# Side-chain swaps in a nanobody against a Methanosarcina acetivorans cell surface lipoprotein

The starting design is a 124-residue nanobody (VHH) that modelling cannot place with confidence on its target, a cell surface lipoprotein from Methanosarcina acetivorans. All structures and outcomes here come from computation, not measurement.

Target sequence, possibly a single domain: MIRRSLFYPETLELKNGETLVWKNLNRPKQSFTLVSEEGLFDDQVIAYGKSFSYTFDKAGDYNFKLEEIPDAELIVIVN

Starting binder sequence: QVKLEESGGGLVQAGGSLRLSCAASERTLTNFNMAWFRQAPGAEREFVAVIDWDGEVTYYADSVKGRFTISRDNAKVTVYLQMNNLKREDTAVYFCAVLPEAIIVILEDPEPYWGQGTQVTVSS

This is the structural model for those sequences.
């Protein structure tokens, strides 16, 4: 299931065991580097039209940012 | 101000096909990523398909992949959802949505602009 999110600033809630997909449909077309502040995964370069998926298996608050947009942050709250 | 009008829904037998249309009232919407969502009775609204502004990139929910095709005609400011091999599980109100220019996160679409929806009912 894909849900839209506005990254500036944005907070999302999900249930433990759910998968989050980052799909790059940005305009203009460019790559982004997705960073997990808590180190859930190594930095991920997401080219335009490509995606990265991660399944959360532990409750908590997780922070993500895009290197190319210093003010862009996403907070994911896993319950 | 901005209007999205979905059409093309109806009653169809399982295995059948329908084509949904979403016409937009504002030409500026041809600059936006567009999506279809659906909501079955008693269920949360779920993602179906998305298409980028110039029609080059599409993405589908696993449940509809291979059966549904999203497309757009920017000259007509219209987005389509071709639904083939329909199943009873596809019964829902289908919504067209305008998406902002951002990386899409799969969980909840917090603030899209929605149309009013069109009913699709699949019978056996």
């Amino acid at each position: 299931m894909i849900r839209r999110s506005l990254f500036y600033p944005e907070t999302l809630e999900l249930k433990n065991g759910e998968t989050l997909v980052w799909k790059n449909l940005n305009r203009p077309k460019q790559s982004f580097t997705l960073v997990s502040e808590e180190g859930l995964f190594d930095d991920q370069v997401i080219a335009y039209g490509k995606s990265f998926s991660y399944t959360f298996d532990k409750a908590g608050d997780y922070n993500f940012k895009l290197e190319e947009i210093p003010d862009a942050e996403l907070i994911v709250i896993v319950n | 101000q901005v209007k999205l009008e979905e059409s093309g829904g109806g009653l169809v037998q399982a295995g059948g096909s329908l084509r949904l249309s979403c016409a937009a009232s504002e030409r500026t919407l041809t600059n936006f990523n567009m999506a279809w969502f659906r909501q079955a009775p008693g269920a949360e609204r779920e993602f179906v398909a998305v298409i980028d502004w110039d029609g080059e990139v599409t993405y589908y929910a696993d449940s509809v992949k291979g059966r549904f095709t999203i497309s757009r005609d920017n000259a007509k400011v219209t987005v389509y959802l071709q639904m083939n091999n329909l199943k009873r599980e596809d019964t829902a109100v289908y919504f067209c949505a305008v998406l902002p220019e951002a990386i899409i996160v799969i969980l909840e679409d917090p603030e899209p602009y929605w149309g009013q929806g069109t009913q699709v009912t699949v019978s056996s």

Each round applies several swaps to the parent sequence, the best design so far. Numbering is sequential along each chain and follows no antibody scheme. Residues belong to the binder unless marked as the target's.

## Round 1

The swaps are V to F at position 50 and Y to D at 59 in CDR2, with I to V at 104 and E to D at 108 in CDR3. None of the old residues has an assignable contact.

The variant is predicted to associate about as readily as the parent sequence, which is kept. It too lacks a reliable placement.

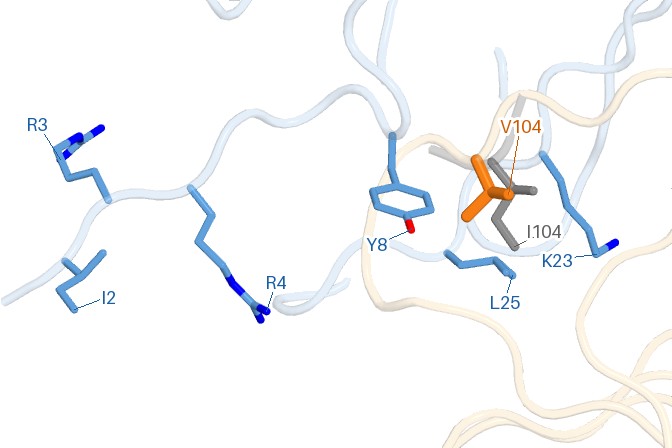
I to V at position 104, with the old side chain gray, the new one orange and target residues, including Y8, K23 and L25, blue. Each close-up shows one of several predicted models, with close polar atoms joined by dashes; a bond that most other predictions lack is treated as absent in the text.

## Round 2

This round changes V to W at position 57 in CDR2, and I to E at 104, E to Q at 108 and P to H at 110 in CDR3. Their prior contacts are unknown.

Engineered into the parent sequence, the swaps loosen predicted binding and are dropped. Neither structure is certain enough to show why.

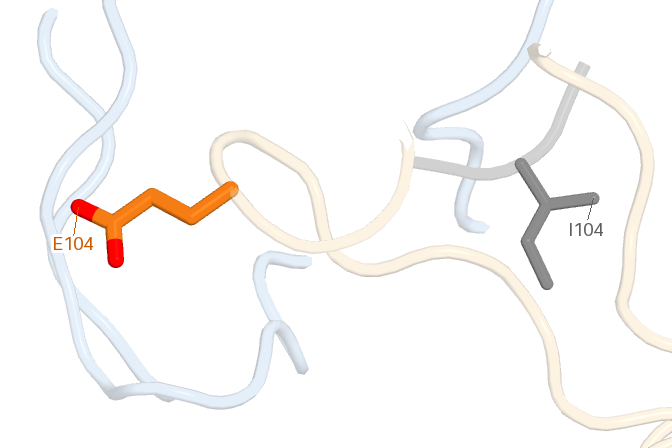
I to E at position 104, with the old binder overlaid on the new pose and no target residue near enough to draw.

## Round 3

All swaps lie in CDR3, whose contacts are undefined: E to D at position 101, A to G at 102, D to Q at 109 and P to L at 112.

The modelled interface is plausibly more stable, and the variant becomes the parent sequence. A defined pose emerges. D101 forms a salt bridge with target R27, rests against target N26 and makes a backbone hydrogen bond to target R3. G102 pairs its backbone with target L25 and N26, L112 meets target Y8, and Q109 has no lasting partner. Glycine may let the backbones approach while the shorter acid reaches the arginine, although neither swap is tested alone.

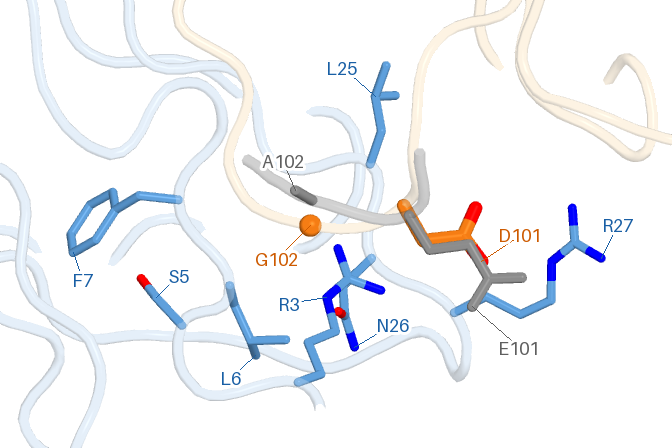
E to D at position 101 and A to G at 102, near target R3, L25, N26 and R27.

## Round 4

The swaps are F to L at position 32 in CDR1, P to Q at 100 and I to K at 106. F32 grazes target R27 and P100 lies against target Y8. I106 bonds to the backbone of target V21 and touches target K23.

This binder roughly matches the parent sequence in predicted binding and is not adopted. L32 and Q100 retain the old contacts, while K106 only brushes target P9 and L12. N33 and L112 lose their packing, but V105 reaches target L74, perhaps compensating.

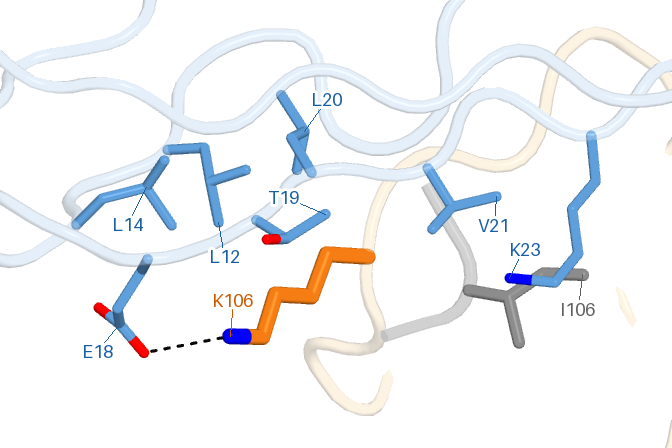
I to K at position 106, near target L12, L20, V21 and K23.

## Round 5

Here the changes are D to Y at position 54, P to L at 100, I to Y at 104 and E to W at 111. D54 forms a salt bridge with target K29. P100 and, faintly, E111 touch target Y8. I104 contacts target Y8 and L25 and pairs with the backbone of target K23.

The changes seem to hurt predicted binding and are discarded. The pose becomes uncertain, possibly because a charge pair is removed while bulky rings crowd the interface.

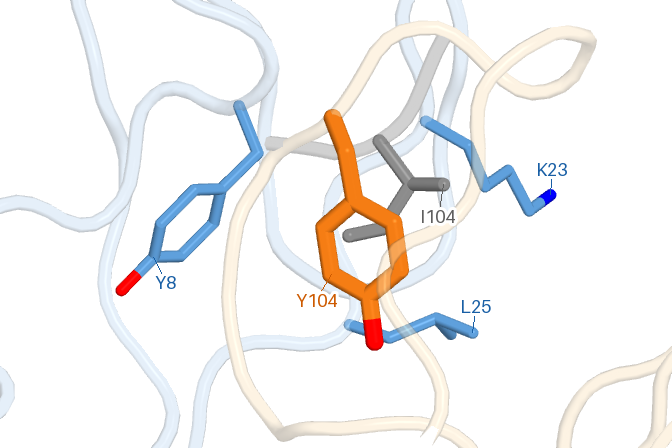
I to Y at position 104, near target Y8, K23 and L25.

## Round 6

The swaps are N to S at position 33, V to F at 50 and G to Q at 102. All border target L25: N33 packs against it and bonds to its backbone, V50 grazes it, and G102 pairs with its backbone and that of target N26.

Predicted affinity declines sharply from the parent sequence, which stays. No dependable pose remains. Larger side chains at 50 and 102 may obstruct the close approach to this target loop.

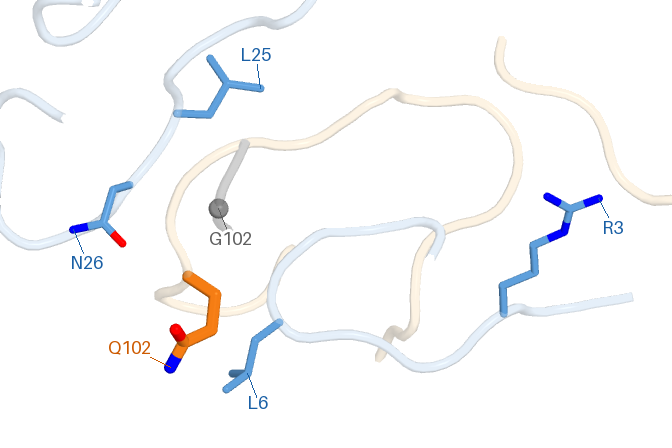
G to Q at position 102, near target R3, L6, L25 and N26.

## Round 7

This round changes N to H at position 33, W to Y at 53 and V to L at 105. N33 holds target L25, while W53 lies against target R27 and K29 and hydrogen-bonds to target Y48. V105 pairs with the backbone of target Y8 and touches target P9, L12 and L20.

The variant is predicted to associate far more readily and becomes the parent sequence. L105 keeps the valine's contacts and adds packing against target Y8, W22 and L74, while I106 settles onto target V21. H33 preserves the hold on target L25. Y53 keeps the packing but not the hydrogen bond, and E56 loses a salt bridge to target K29. Leucine's longer reach into a hydrophobic patch is a likely contributor, though it is not isolated.

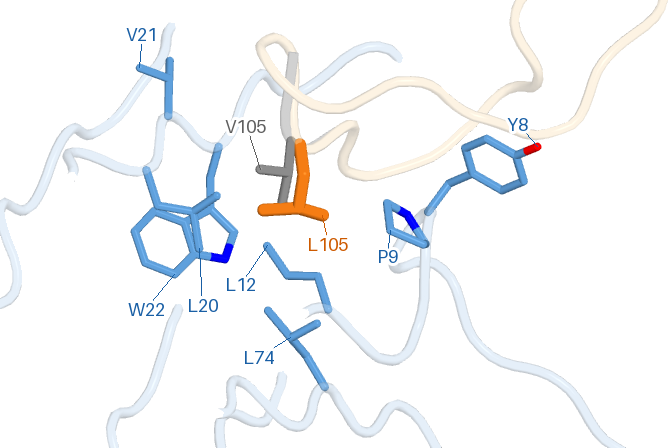
V to L at position 105, near target Y8, L12, L20, W22 and L74.

## Round 8

The swaps are N to Y at position 31, D to Y at 52, T to N at 58 and I to F at 106. N31 makes a backbone hydrogen bond to target R27, D52 bonds to target Y48, T58 grazes target K23, and I106 lies along target V21 and K23.

Built into the parent sequence, these greatly loosen predicted binding and are dropped. Placement is unreliable, perhaps because the aromatic rings do not fit where smaller side chains sat.

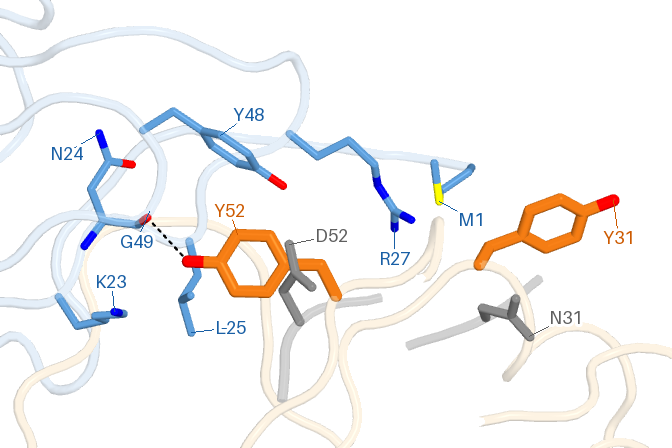
D to Y at position 52 and N to Y at 31, near target L25, R27 and Y48.

## Round 9

The changes are Y to N at position 53, Y to W at 59, L to F at 105 and L to G at 112. Y53 contacts target R27 and K29, Y59 contacts target K23, and L105 fills the hydrophobic patch. L112 now has no steady partner.

The modelled interface is plausibly much less stable, so the parent sequence stands. F105 retains its backbone bond but packs only against target L12 and L20. N53 loses target K29, and I106 and E108 also lose packing. W59 keeps its contact and E56 regains its salt bridge. The rigid phenyl ring probably fits the patch less well than leucine.

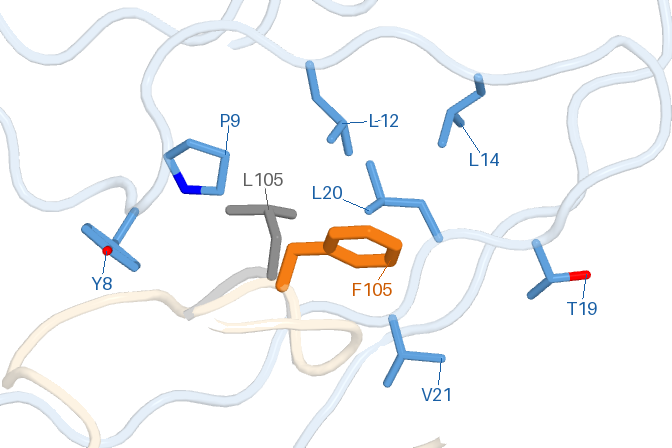
L to F at position 105, near target Y8, P9, L12 and L20.

## Round 10

The swaps are Y to I at position 53, D to L at 54, L to P at 105 and L to Y at 112. Y53 and D54 both engage target K29, L105 occupies the patch, and L112 is free.

This binder underperforms the parent sequence in predicted binding and is set aside. P105 touches only target Y8 and L12, and both it and I103 lose their backbone bonds to target Y8. Proline lacks an amide hydrogen, which may disrupt that pairing. I53 and L54 release target K29, though E56 picks it up, and Y112 finds no partner.

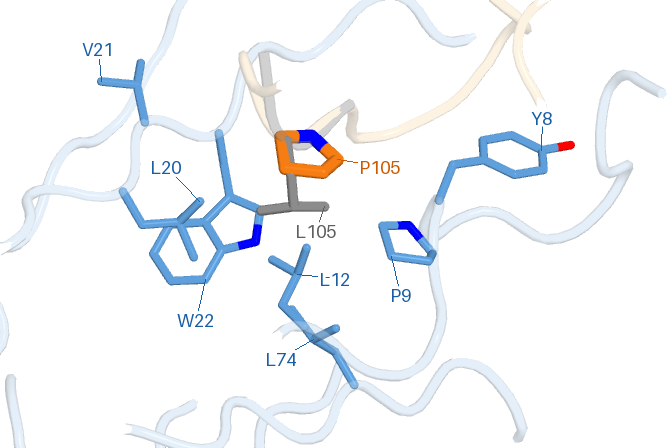
L to P at position 105, near target Y8, L12, W22 and L74.

## Round 11

This round changes D to E at position 52, T to N at 58 and L to D at 112. D52 hydrogen-bonds to target Y48, T58 skims target K23, and L112 makes no lasting contact.

The swaps seem to hurt predicted binding badly and are dropped. The pose is unresolved. Since glutamate keeps the charge, side-chain length may matter at 52, but the other swaps could also be responsible.

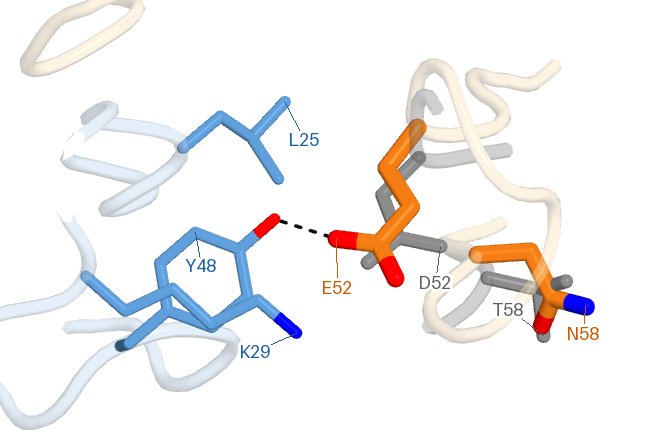
D to E at position 52 and T to N at 58, near target L25, K29 and Y48.

## Round 12

The swaps are P to R at position 100, I to V at 103, I to T at 104 and E to D at 108. P100 touches target Y8, I104 target Y8 and L25, and E108 target L12. I103 sits among target F7, W22, N24, F32 and L66, with backbone bonds to target L6 and Y8.

Computed affinity falls far below that of the parent sequence, which is retained. R100 and V103 keep the same partners. T104 keeps its backbone bond but loses its packing, and D108 disengages. Reduced nonpolar contact along CDR3 is a likely cause.

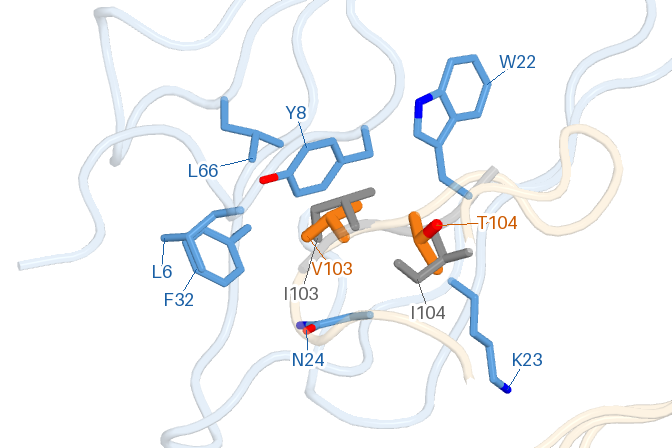
I to V at position 103 and I to T at 104, near target Y8, W22, K23 and F32.

## Round 13

The changes are H to N at position 33, Y to W at 53, P to G at 100 and P to N at 110. H33 holds target L25, Y53 meets target R27 and K29, and both prolines rest on target Y8.

The variant is predicted to associate far less readily than the parent sequence and is discarded. It cannot be placed reliably. N33 and W53 allowed a defined pose earlier, so added CDR3 flexibility, particularly from glycine, may contribute.

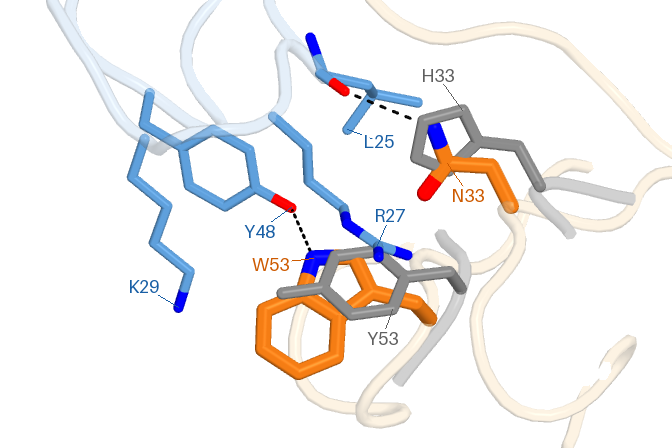
Y to W at position 53 and H to N at 33, near target L25, R27, K29 and Y48.

## Round 14

The swaps are D to M at position 52, I to Y at 106 and P to H at 110. D52 bonds to target Y48, I106 follows target V21 and K23, and P110 touches target Y8.

In the parent sequence, these greatly weaken predicted binding and are not kept. No clear pose survives. As in round 8, losing D52 coincides with an aromatic residue at 106, and either could be at fault.

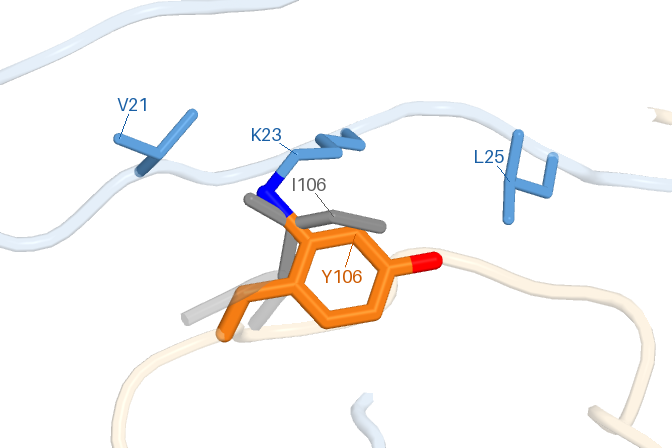
I to Y at position 106, near target V21, K23 and L25.

## Round 15

This round changes D to L at position 101, I to V at 103 and E to K at 108. D101 pairs with target R27, I103 fills the pocket beside target W22, and E108 touches target L12.

The modelled interface is plausibly far less stable, and the parent sequence stays. L101 still touches target R27 but cannot form the salt bridge. V103 keeps its partners, while K108 adds packing on target L20 and a salt bridge to target E18. These gains apparently cannot offset the lost charge pair, a looser fit of valine, or both.

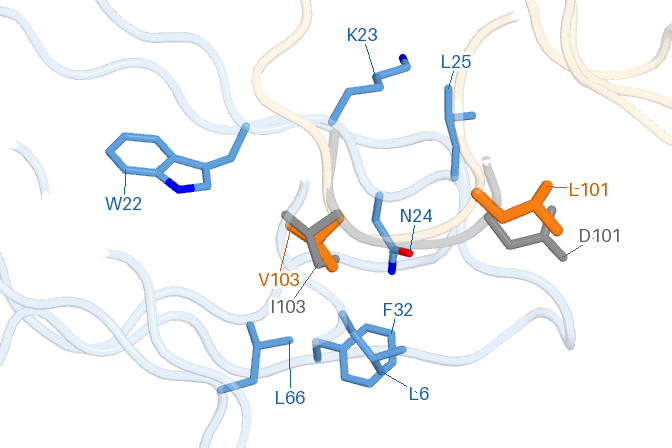
I to V at position 103 and D to L at 101, near target W22, N24, L25 and F32.

## Round 16

The swaps are P to A at position 100, I to K at 103, L to Y at 105 and P to T at 110. The prolines contact target Y8, and I103 and L105 both pack against target W22.

This binder falls far short of the parent sequence in predicted binding and is dropped. The pose shifts: K103 takes over the backbone bonds to target L25 and N26, and Y105 pairs with target K23. A100 disengages and D101 loses its salt bridge. CDR3 appears to slip by one residue, perhaps to avoid burying lysine in a nonpolar pocket.

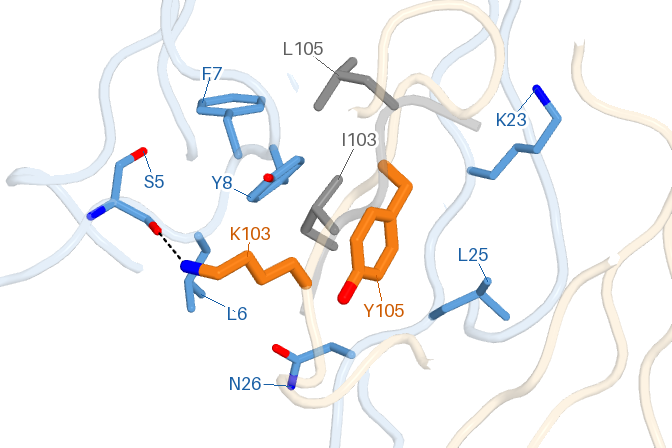
I to K at position 103 and L to Y at 105, with the old binder overlaid on the new pose, near target L6, Y8, K23 and L25.

## Round 17

The changes are F to Y at position 32, D to N at 54, I to L at 103 and P to N at 110. F32 grazes target R27, D54 pairs with target K29, I103 occupies its pocket, and P110 touches target Y8.

The swaps seem to help predicted binding, and the variant becomes the parent sequence. L103 reaches target I46 while keeping target W22, N24, F32 and L66, although it gives up target F7 and the backbone bond to target Y8. Y32 still only grazes the target, N54 loses the salt bridge, and N110 has no steady contact. Leucine's branching may suit the pocket better, but its effect is not isolated.

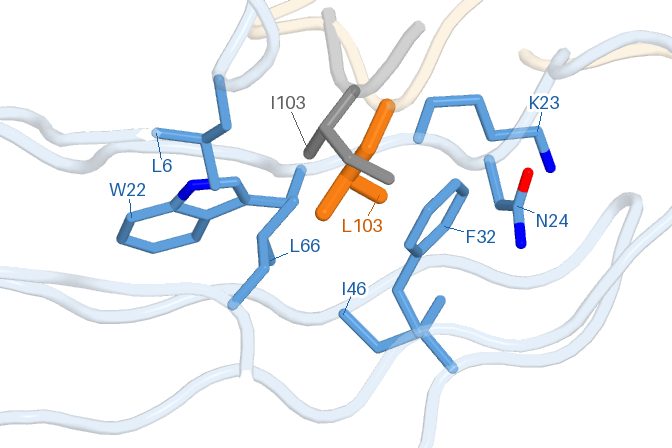
I to L at position 103, near target W22, F32, I46 and L66.

## Round 18

The swaps are D to F at position 52, D to F at 101, L to I at 105 and E to D at 108. D52 bonds to target Y48 and D101 to target R27. L105 contacts target L20, W22 and L74, and E108 lies on target L12 and L20.

Predicted affinity drops steeply from the parent sequence, which is kept. The placement is no longer trustworthy, plausibly because phenylalanine can replace neither aspartate's polar bond.

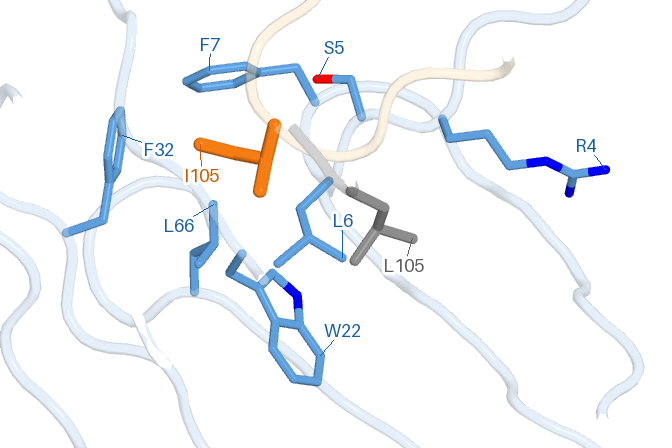
L to I at position 105, with the variant overlaid on the earlier pose, near target F7, W22, F32 and L66.

## The resulting design and the target's preferences

The best design is that of round 17, which also carries the swaps from rounds 3 and 7. It has a confidently modelled interface and is predicted to bind far better than the start.

Final binder sequence: QVKLEESGGGLVQAGGSLRLSCAASERTLTNYHMAWFRQAPGAEREFVAVIDYNGEVTYYADSVKGRFTISRDNAKVTVYLQMNNLKREDTAVYFCAVLPDGLILILEQNELYWGQGTQVTVSS

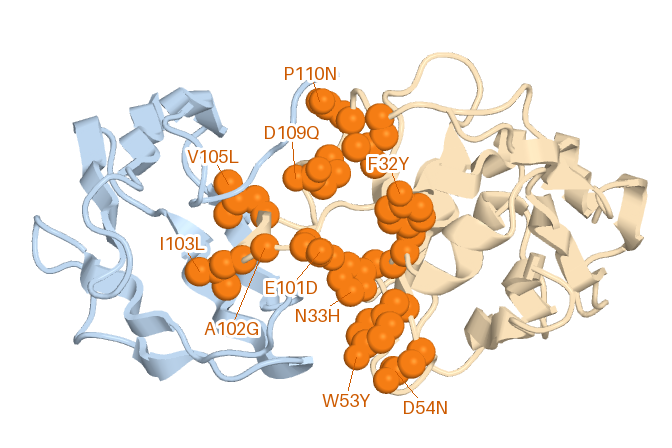
The final complex, with the target pale blue, the binder pale orange and side chains that differ from the start as orange spheres.

The predictions favor a CDR3 that pairs its backbone with target V21, K23, L25 and N26 through positions 106, 104 and 102. They favor glycine at 102, followed by aliphatic side chains: leucine at 103 for the pocket of target W22, F32, I46 and L66, isoleucine at 104, leucine at 105 for target L20, W22 and L74, and isoleucine at 106, where lysine is also tolerated in one variant.

Around this core, the favored polar contacts are D101 with target R27, D52 with target Y48 and H33 with the backbone of target L25. E56 pairs with target K29 in the final design, and the salt bridge from position 54 appears dispensable.

The predictions disfavor replacing D52, putting a nonpolar residue at 101 or glutamine at 102, shortening or charging 103, making 104 polar, placing aromatic rings at 104 through 106, and putting proline at 105. Because every round combines swaps, each of these preferences remains an inference.